Engineer: The target is a hydroxyacid dehydrogenase from Vulcanisaeta: MRILVTVPLTDPDVGPQAMKMLSEVGEVDVRPVTTEQLREIIGDYDAVIVSVWHRITRDVIDAGRKLRVIGTASVGTDHIDVEYAESRGIKVVSAAGASTYSVAEFTFGLLLMMVKRIPENMNRVRGGEWGSLLTPGIELFGKALGVIGFGRIGSYVASIANAFRMRVFAYDPFVDREKFIEVNAVRSENIDDLLKQSDFITIHTSLTRESKSLIGRREVGLMKDGVFIVNTARGEVVDEYAILDGLRNGKIAGYATDVLTGEPPTEESSPLLRAFKRGEIPNLFVTSHIAGVTRESVKRYTLYVVKGVRDALMVIRR

The starting design is a 64-residue minibinder: EEFPATFEDMAELATKLLKENGLPEWILAILFQGLTPDQYDRSVEAKTKEEFLAVQQEVLDRIR

Structure prediction before any mutation:
Amino acid sequence: MRILVTVPLTDPDVGPQAMKMLSEVGEVDVRPVTTEQLREIIGDYDAVIVSVWHRITRDVIDAGRKLRVIGTASVGTDHIDVEYAESRGIKVVSAAGASTYSVAEFTFGLLLMMVKRIPENMNRVRGGEWGSLLTPGIELFGKALGVIGFGRIGSYVASIANAFRMRVFAYDPFVDREKFIEVNAVRSENIDDLLKQSDFITIHTSLTRESKSLIGRREVGLMKDGVFIVNTARGEVVDEYAILDGLRNGKIAGYATDVLTGEPPTEESSPLLRAFKRGEIPNLFVTSHIAGVTRESVKRYTLYVVKGVRDALMVIRR
Amino acid sequence: EEFPATFEDMAELATKLLKENGLPEWILAILFQGLTPDQYDRSVEAKTKEEFLAVQQEVLDRIR
Repeated sequence: MRILVTVPLTDPDVGPQAMKMLSEVGEVDVRPVTTEQLREIIGDYDAVIVSVWHRITRDVIDAGRKLRVIGTASVGTDHIDVEYAESRGIKVVSAAGASTYSVAEFTFGLLLMMVKRIPENMNRVRGGEWGSLLTPGIELFGKALGVIGFGRIGSYVASIANAFRMRVFAYDPFVDREKFIEVNAVRSENIDDLLKQSDFITIHTSLTRESKSLIGRREVGLMKDGVFIVNTARGEVVDEYAILDGLRNGKIAGYATDVLTGEPPTEESSPLLRAFKRGEIPNLFVTSHIAGVTRESVKRYTLYVVKGVRDALMVIRR
Repeated sequence: EEFPATFEDMAELATKLLKENGLPEWILAILFQGLTPDQYDRSVEAKTKEEFLAVQQEVLDRIR
């Protein structure tokens, strides 16, 4: 079998492991190619490993006359026509789970930063003030955390919350009860009950037709007064106008988000970006979709896809 | 002649660029992850060191 790798294997910790795993199942050709160049040579390979740089459209897939596996060094597969590849008997492998720890940790980073009022106090010290009476915080201990979306990231967030000795309520209609039990999370039968009970809410849902604007004005209205919300999922899961109104009227005590509507966002696509840039909402915090980006996660993108491609080719070889 | 010919060539040049900017070597992976599809294609299709490094500088300017 011949395997094309068109992502870097130059990391001294990752590269040798990746080459070893792939060499178990075939001859490995590592070279940088564009999508255009890939279309010209993909017919020579049984497997290819790409990244979000490439567009794996129907015409590229058709050129892969003996192609059996497409791996991508990313969690998402939006750049690959997965349905068409699978209709052709080609397995698509992603780096699923590569950013789980990074995003879960960042979620708590945003939560703690917000409820301990860390940036505000640091700015006051910079201005010459001293004393904790200016910026008292809130403890997580004994408080209710509502976790919306209970996949890899949401369940790990619940695991961390247990270490803070929080009470965890979680909502995901597509996840079996066993997963909730494993991390001592109370499964909420509907989102409304979760919203009413939670002192803090974290969002970890993928974006679908069903999850778009999942948190709108009605949902904000069901929340406890003074709720804190963290979003490290997708901007479009919330109605940003509803969030903004809640921040302004005090319903939402703080909103920290790593994601915004219409990324890369503009002030036209995201009213939260506009309010944040103007400094109008002191309890609004925005980071630039970096939750999944760490020294460790970037290594896992490569290792996870390589392992998945090796495993897929081992099954085919039998 | 195709330049850069390999990911090793790309990594060597980008590492020198990071060093000149006082940045640690582990940033190299972040720099590559930060490439847009257009920036990746321009890096692969670059004919000279200068063309390749100009693309990497674009990414560094966004990070800094």

How does it sit?

Analyst: All structures and binding changes here are computed predictions, not laboratory measurements. In the binder's first helix, Phe7 nestles among target residues Thr6 to Pro8 and Val30 to Pro32. The second helix reaches target Pro8, Val298 and Tyr301. Binder Leu35, in a loop, and Pro37 and Tyr40, in the third helix, gather around target Trp53. Tyr40 also hydrogen-bonds to target Thr6 and the Val33 backbone.

Engineer: The first round gives the binder tyrosine in place of Phe32, serine in place of Pro37 and alanine in place of Ser43. What happens?

Analyst: This is predicted to impair binding. Tyr32 still meets target Pro8, but Ser37 only grazes target Trp53, and binder Tyr40 loses its bond to target Thr6. Losing the proline ring's packing may contribute.

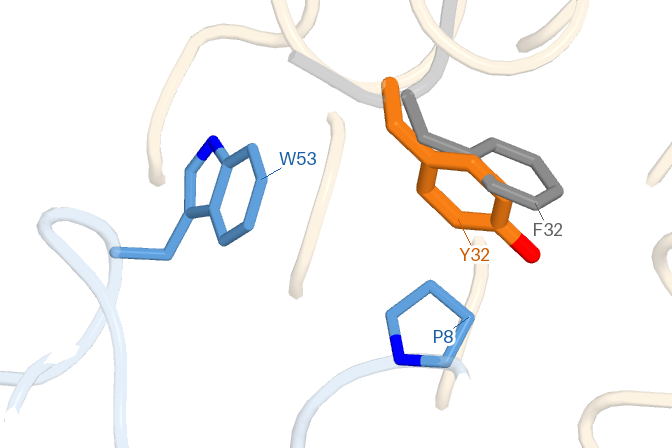
Tyrosine in place of Phe32 near target Pro8 and Trp53, with the old side chain gray, the new orange and target residues blue. In every panel, a dashed line is a polar contact in that particular model; the text follows the consensus of the predictions, so the two can differ.

Engineer: And methionine in place of Phe7, alanine in place of Tyr40 and arginine in place of Asp41?

Analyst: Predicted binding is greatly impaired, and the binder cannot be placed reliably. Two well-connected aromatic rings disappear together, a likely cause.

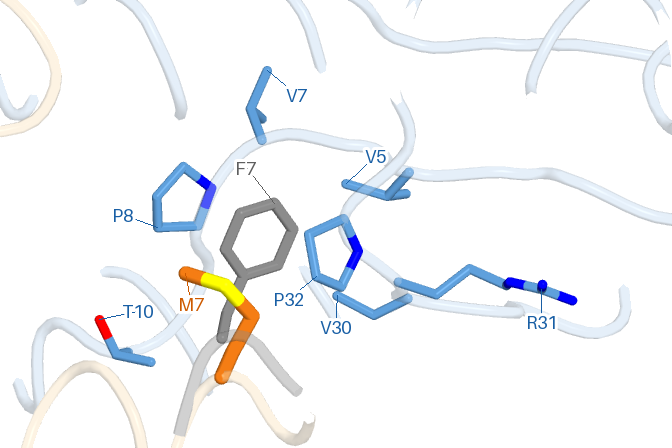
Methionine in place of Phe7, overlaid on the earlier pose near target Pro8 and Pro32.

Engineer: What about glycine in place of Phe7, isoleucine in place of Phe32 and lysine in place of Thr36?

Analyst: These are predicted to impair binding severely. No dependable arrangement emerges, though glycine would presumably leave Phe7's hydrophobic niche empty.

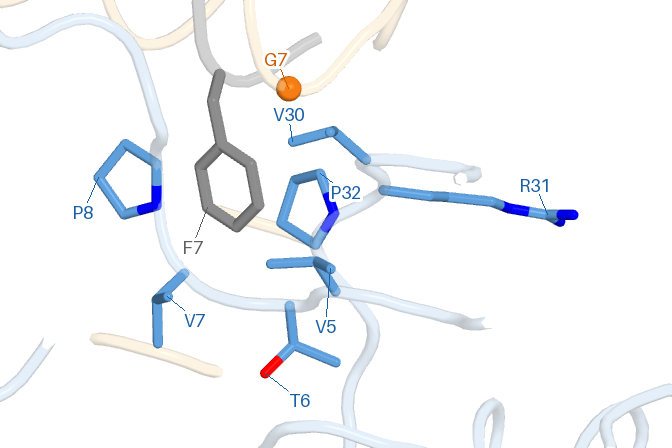
Glycine in place of Phe7, with target Val7, Pro8 and Val30.

Engineer: Lysine in place of Leu35, leucine in place of Asp41 and arginine in place of Val44?

Analyst: A large impairment is predicted, with the docking uncertain. Leu35 lay against target Trp53, and Val44 against target Pro32 to Thr34. Long, charged side chains probably suit that packing poorly.

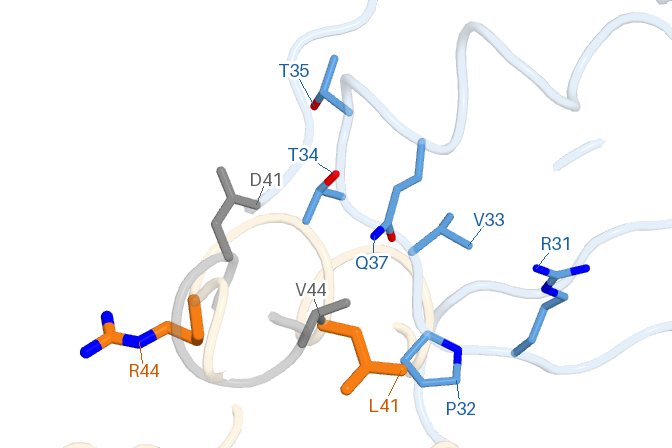
Arginine in place of Val44 and leucine in place of Asp41, overlaid on the earlier pose near target Pro32 to Thr34.

Engineer: Suppose tyrosine in place of Phe32 comes with phenylalanine in place of Tyr40.

Analyst: Predicted binding is essentially unchanged, so the starting design remains the parent sequence. Phe40 loses the tyrosine's hydrogen bonds but stays against target Trp53 and His54, suggesting that the ring matters more than the hydroxyl. Tyr32 keeps its contact with target Pro8.

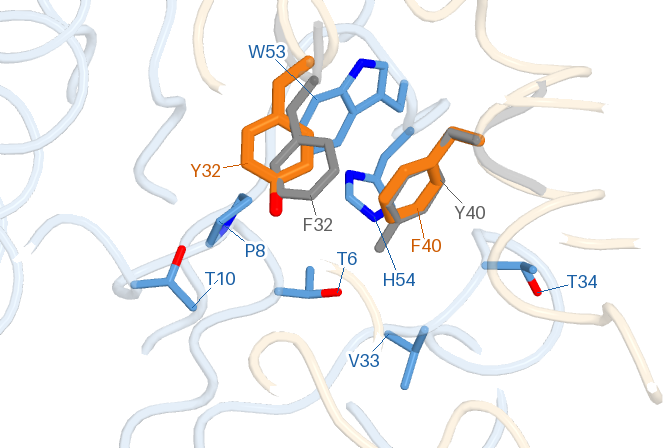
Phenylalanine in place of Tyr40 and tyrosine in place of Phe32, with target Pro8, Trp53 and His54.

Engineer: How about isoleucine in place of Phe7 and valine in place of Tyr40?

Analyst: The pair is predicted to impair binding sharply, leaving no trustworthy placement. Both replacements are hydrophobic, but their smaller, branched shapes seem unable to stand in for both flat rings.

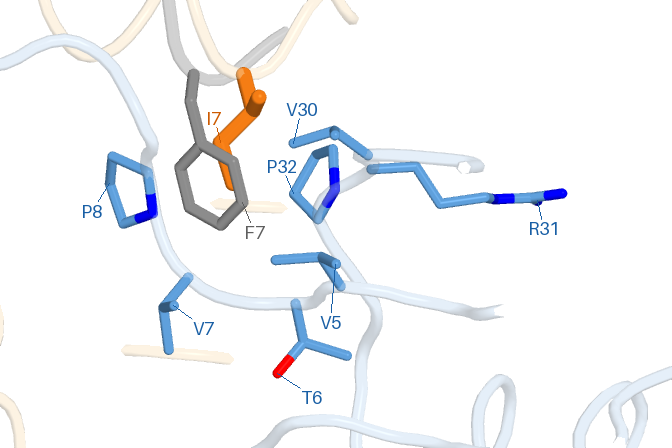
Isoleucine in place of Phe7, with target Pro8, Val30 and Pro32.

Engineer: Serine in place of Ala5, methionine in place of Phe7 and glutamine in place of Ala11?

Analyst: Modelled binding is heavily impaired, and the new contacts are uncertain. Flexible methionine may fill Phe7's niche poorly, or glutamine may crowd target Thr10, where Ala11 rested.

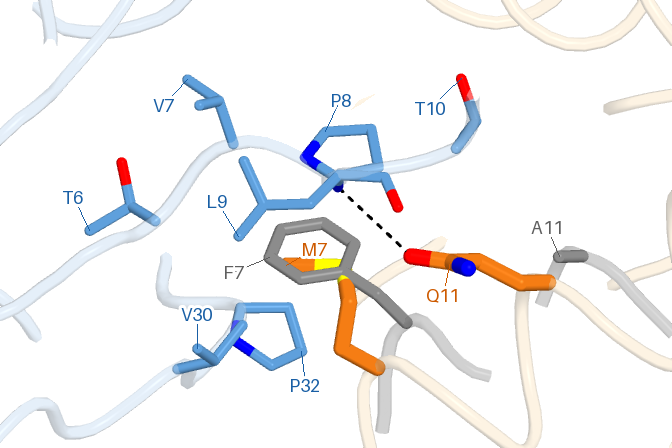
Methionine in place of Phe7 and glutamine in place of Ala11, with target Pro8 and Thr10.

Engineer: What follows from valine in place of Phe7, leucine in place of Ile30 and phenylalanine in place of Leu35?

Analyst: They are predicted to impair binding greatly, and the binder finds no convincing position. Valine probably cannot span Phe7's site, though the other replacements could disturb packing at target Val293 and Trp53.

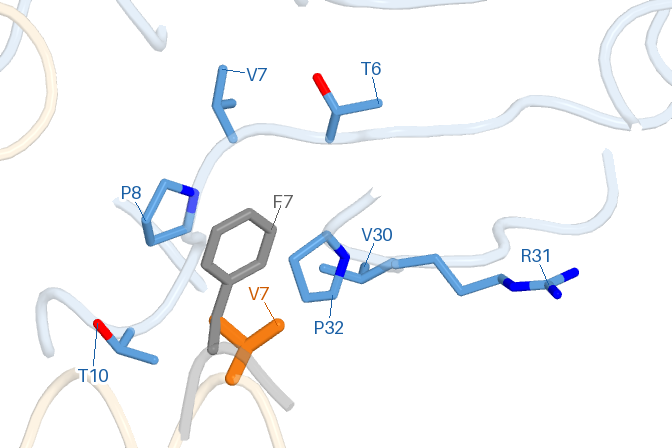
Valine in place of Phe7, with target Pro8, Val30 and Pro32.

Engineer: And tryptophan in place of Phe32 with methionine in place of Gln33?

Analyst: This round is predicted to improve binding, and gives the new parent sequence. Trp32 stays on target Pro8 and gains a backbone hydrogen bond to target Trp53, while binder Leu35 loses its own. Met33 meets target Val298 and Tyr301 as glutamine did, perhaps suiting their nonpolar surfaces better. Either replacement could be responsible.

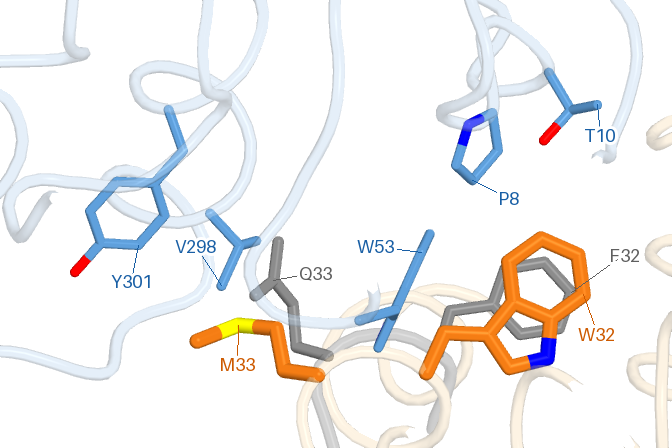
Methionine in place of Gln33 and tryptophan in place of Phe32, with target Pro8, Trp53, Val298 and Tyr301.

Engineer: Aspartate in place of Phe7, methionine in place of Ile30 and aspartate in place of Glu45?

Analyst: Severely impaired binding is predicted, without a reliable complex. Burying Asp7's charge among the target's valines and prolines would probably be costly.

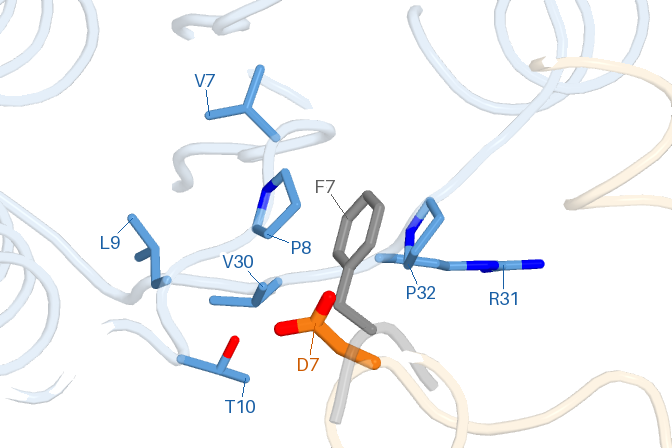
Aspartate in place of Phe7, with target Val7, Pro8 and Val30.

Engineer: What of serine in place of Gly34, methionine in place of Leu35 and phenylalanine in place of Tyr40?

Analyst: Together they are predicted to improve binding, and all enter the parent sequence. Met35 keeps leucine's contact with target Trp53. Phe40 gives up the hydrogen bonds but retains target Val33, Trp53 and His54, while Ser34 makes no lasting contact. These contacts do not explain the gain.

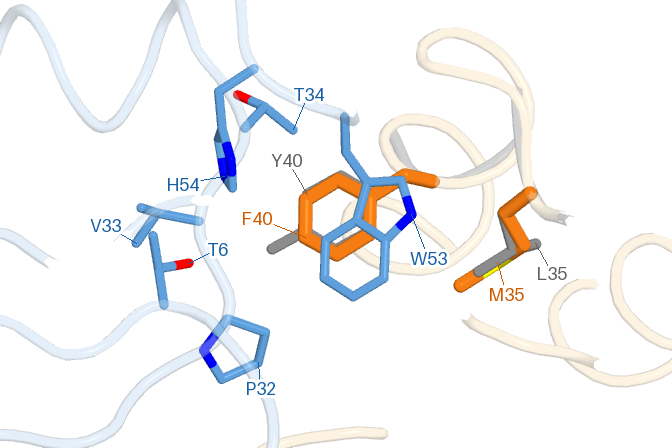
Phenylalanine in place of Tyr40 and methionine in place of Leu35, with target Val33, Trp53 and His54.

Engineer: Tyrosine in place of Trp26 and isoleucine in place of Phe40?

Analyst: That is predicted to impair binding. Tyr26 still leans on target Arg295, but Ile40 loses target Val33 and His54, keeping only Trp53. A ring seems to bridge this patch better.

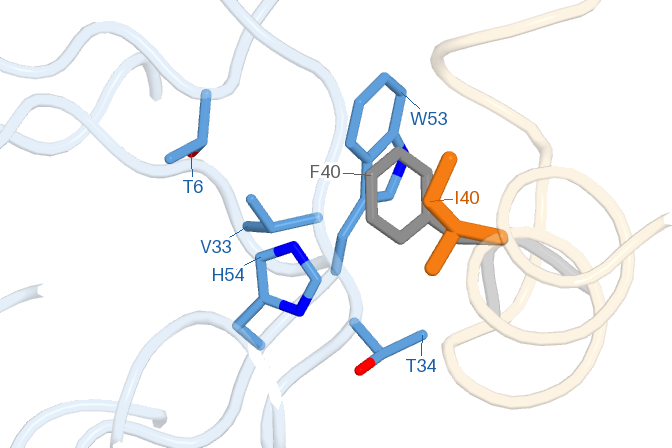
Isoleucine in place of Phe40, with target Val33, Trp53 and His54.

Engineer: How do glutamate in place of Met33, histidine in place of Ser34 and lysine in place of Glu45 fare?

Analyst: Predicted binding is impaired. His34 reaches target Val293 and Lys45 forms a salt bridge with target Glu36, but Glu33 loses target Val298. A charge at that nonpolar spot may outweigh the additions.

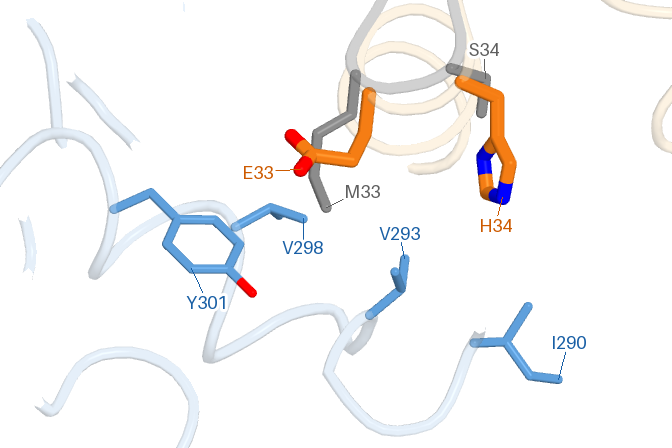
Glutamate in place of Met33 and histidine in place of Ser34, with target Val293, Val298 and Tyr301.

Engineer: Tryptophan in place of Pro37 and histidine in place of Val44?

Analyst: These are predicted to impair binding greatly. Trp37 keeps target Trp53 and adds Arg55, but His44 loses target Thr34. Contacts around target Trp53 also shuffle: binder Trp32 loses its backbone bond, and Met35 trades its packing for one. The extra bulk may shift the fit.

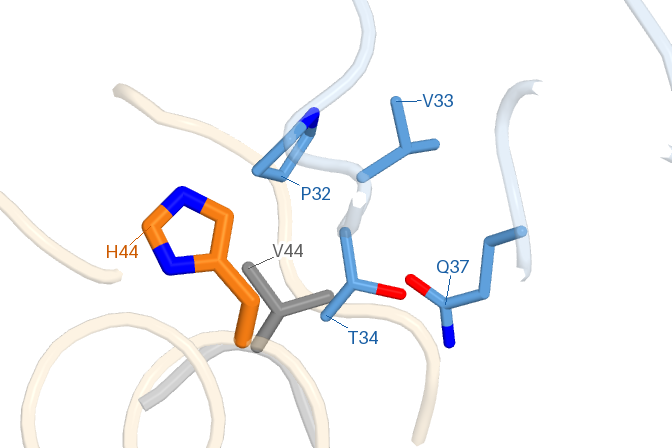
Histidine in place of Val44, with target Pro32, Val33 and Thr34.

Engineer: What about glutamate in place of Pro4, asparagine in place of Asp9 and glutamine in place of Ile27?

Analyst: The set is predicted to improve binding and joins the parent sequence. None of these positions touches the target consistently, before or after. Binder Met35 gains a backbone bond to target Trp53, while binder Glu8 and Ile30 lose their packing against target Thr10 and Val293, respectively. Any benefit is presumably indirect.

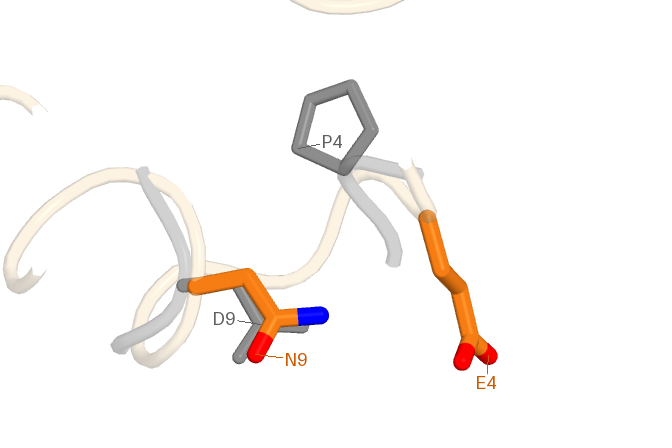
Glutamate in place of Pro4 and asparagine in place of Asp9, with no target residue near enough to draw.

Engineer: And valine in place of Phe7 with tyrosine in place of Ile30?

Analyst: This round is predicted to impair binding severely. Tyr30 adds packing and hydrogen bonds to the target backbone at Thr294 and Arg295, but Val7 keeps only target Pro8 and Pro32. Binder Ala29 also loses target Val298, and binder Trp32 its backbone bond. The new bonds apparently cannot compensate.

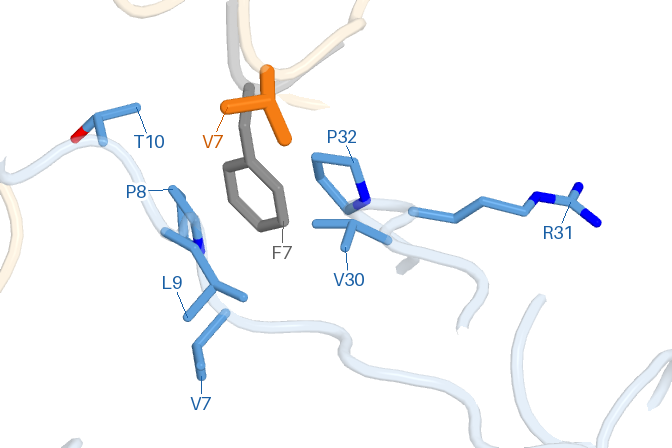
Valine in place of Phe7, with target Pro8, Val30 and Pro32.

Engineer: Which design comes out best?

Analyst: The one carrying Glu4, Asn9, Gln27, Trp32, Met33, Ser34, Met35 and Phe40. Its interface is confidently modelled, and predicted binding is greatly improved over the start: EEFEATFENMAELATKLLKENGLPEWQLAILWMSMTPDQFDRSVEAKTKEEFLAVQQEVLDRIR

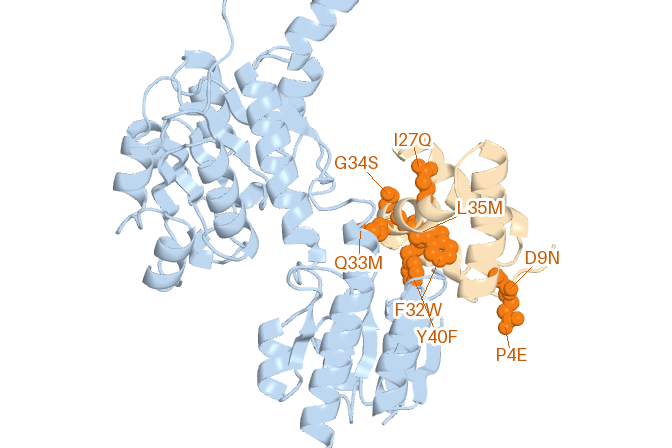
The final complex, with the target pale blue, the binder pale orange and side chains differing from the start as orange spheres.

Engineer: So what does this target want from a binder?

Analyst: The predictions favor close-fitting nonpolar side chains. They favor keeping binder Phe7 among the target's valines and prolines: every round replacing it fares far worse, although it never changes alone. Position 40 suits an aromatic ring against target Trp53 and His54, with the hydroxyl dispensable. Binder Trp32 at target Pro8, binder Met33 at target Val298 and Tyr301, and binder Met35 at target Trp53 all belong to favored combinations, and compact Pro37 and Val44 look worth keeping on the third helix.

With the caution that replacements come in groups, the predictions argue against losing the rings at 7 and 40, adding charge at 7, 33, 35 or 44, and adding bulk at 37 and 44. An extra hydrogen bond or salt bridge does not appear to repay lost packing.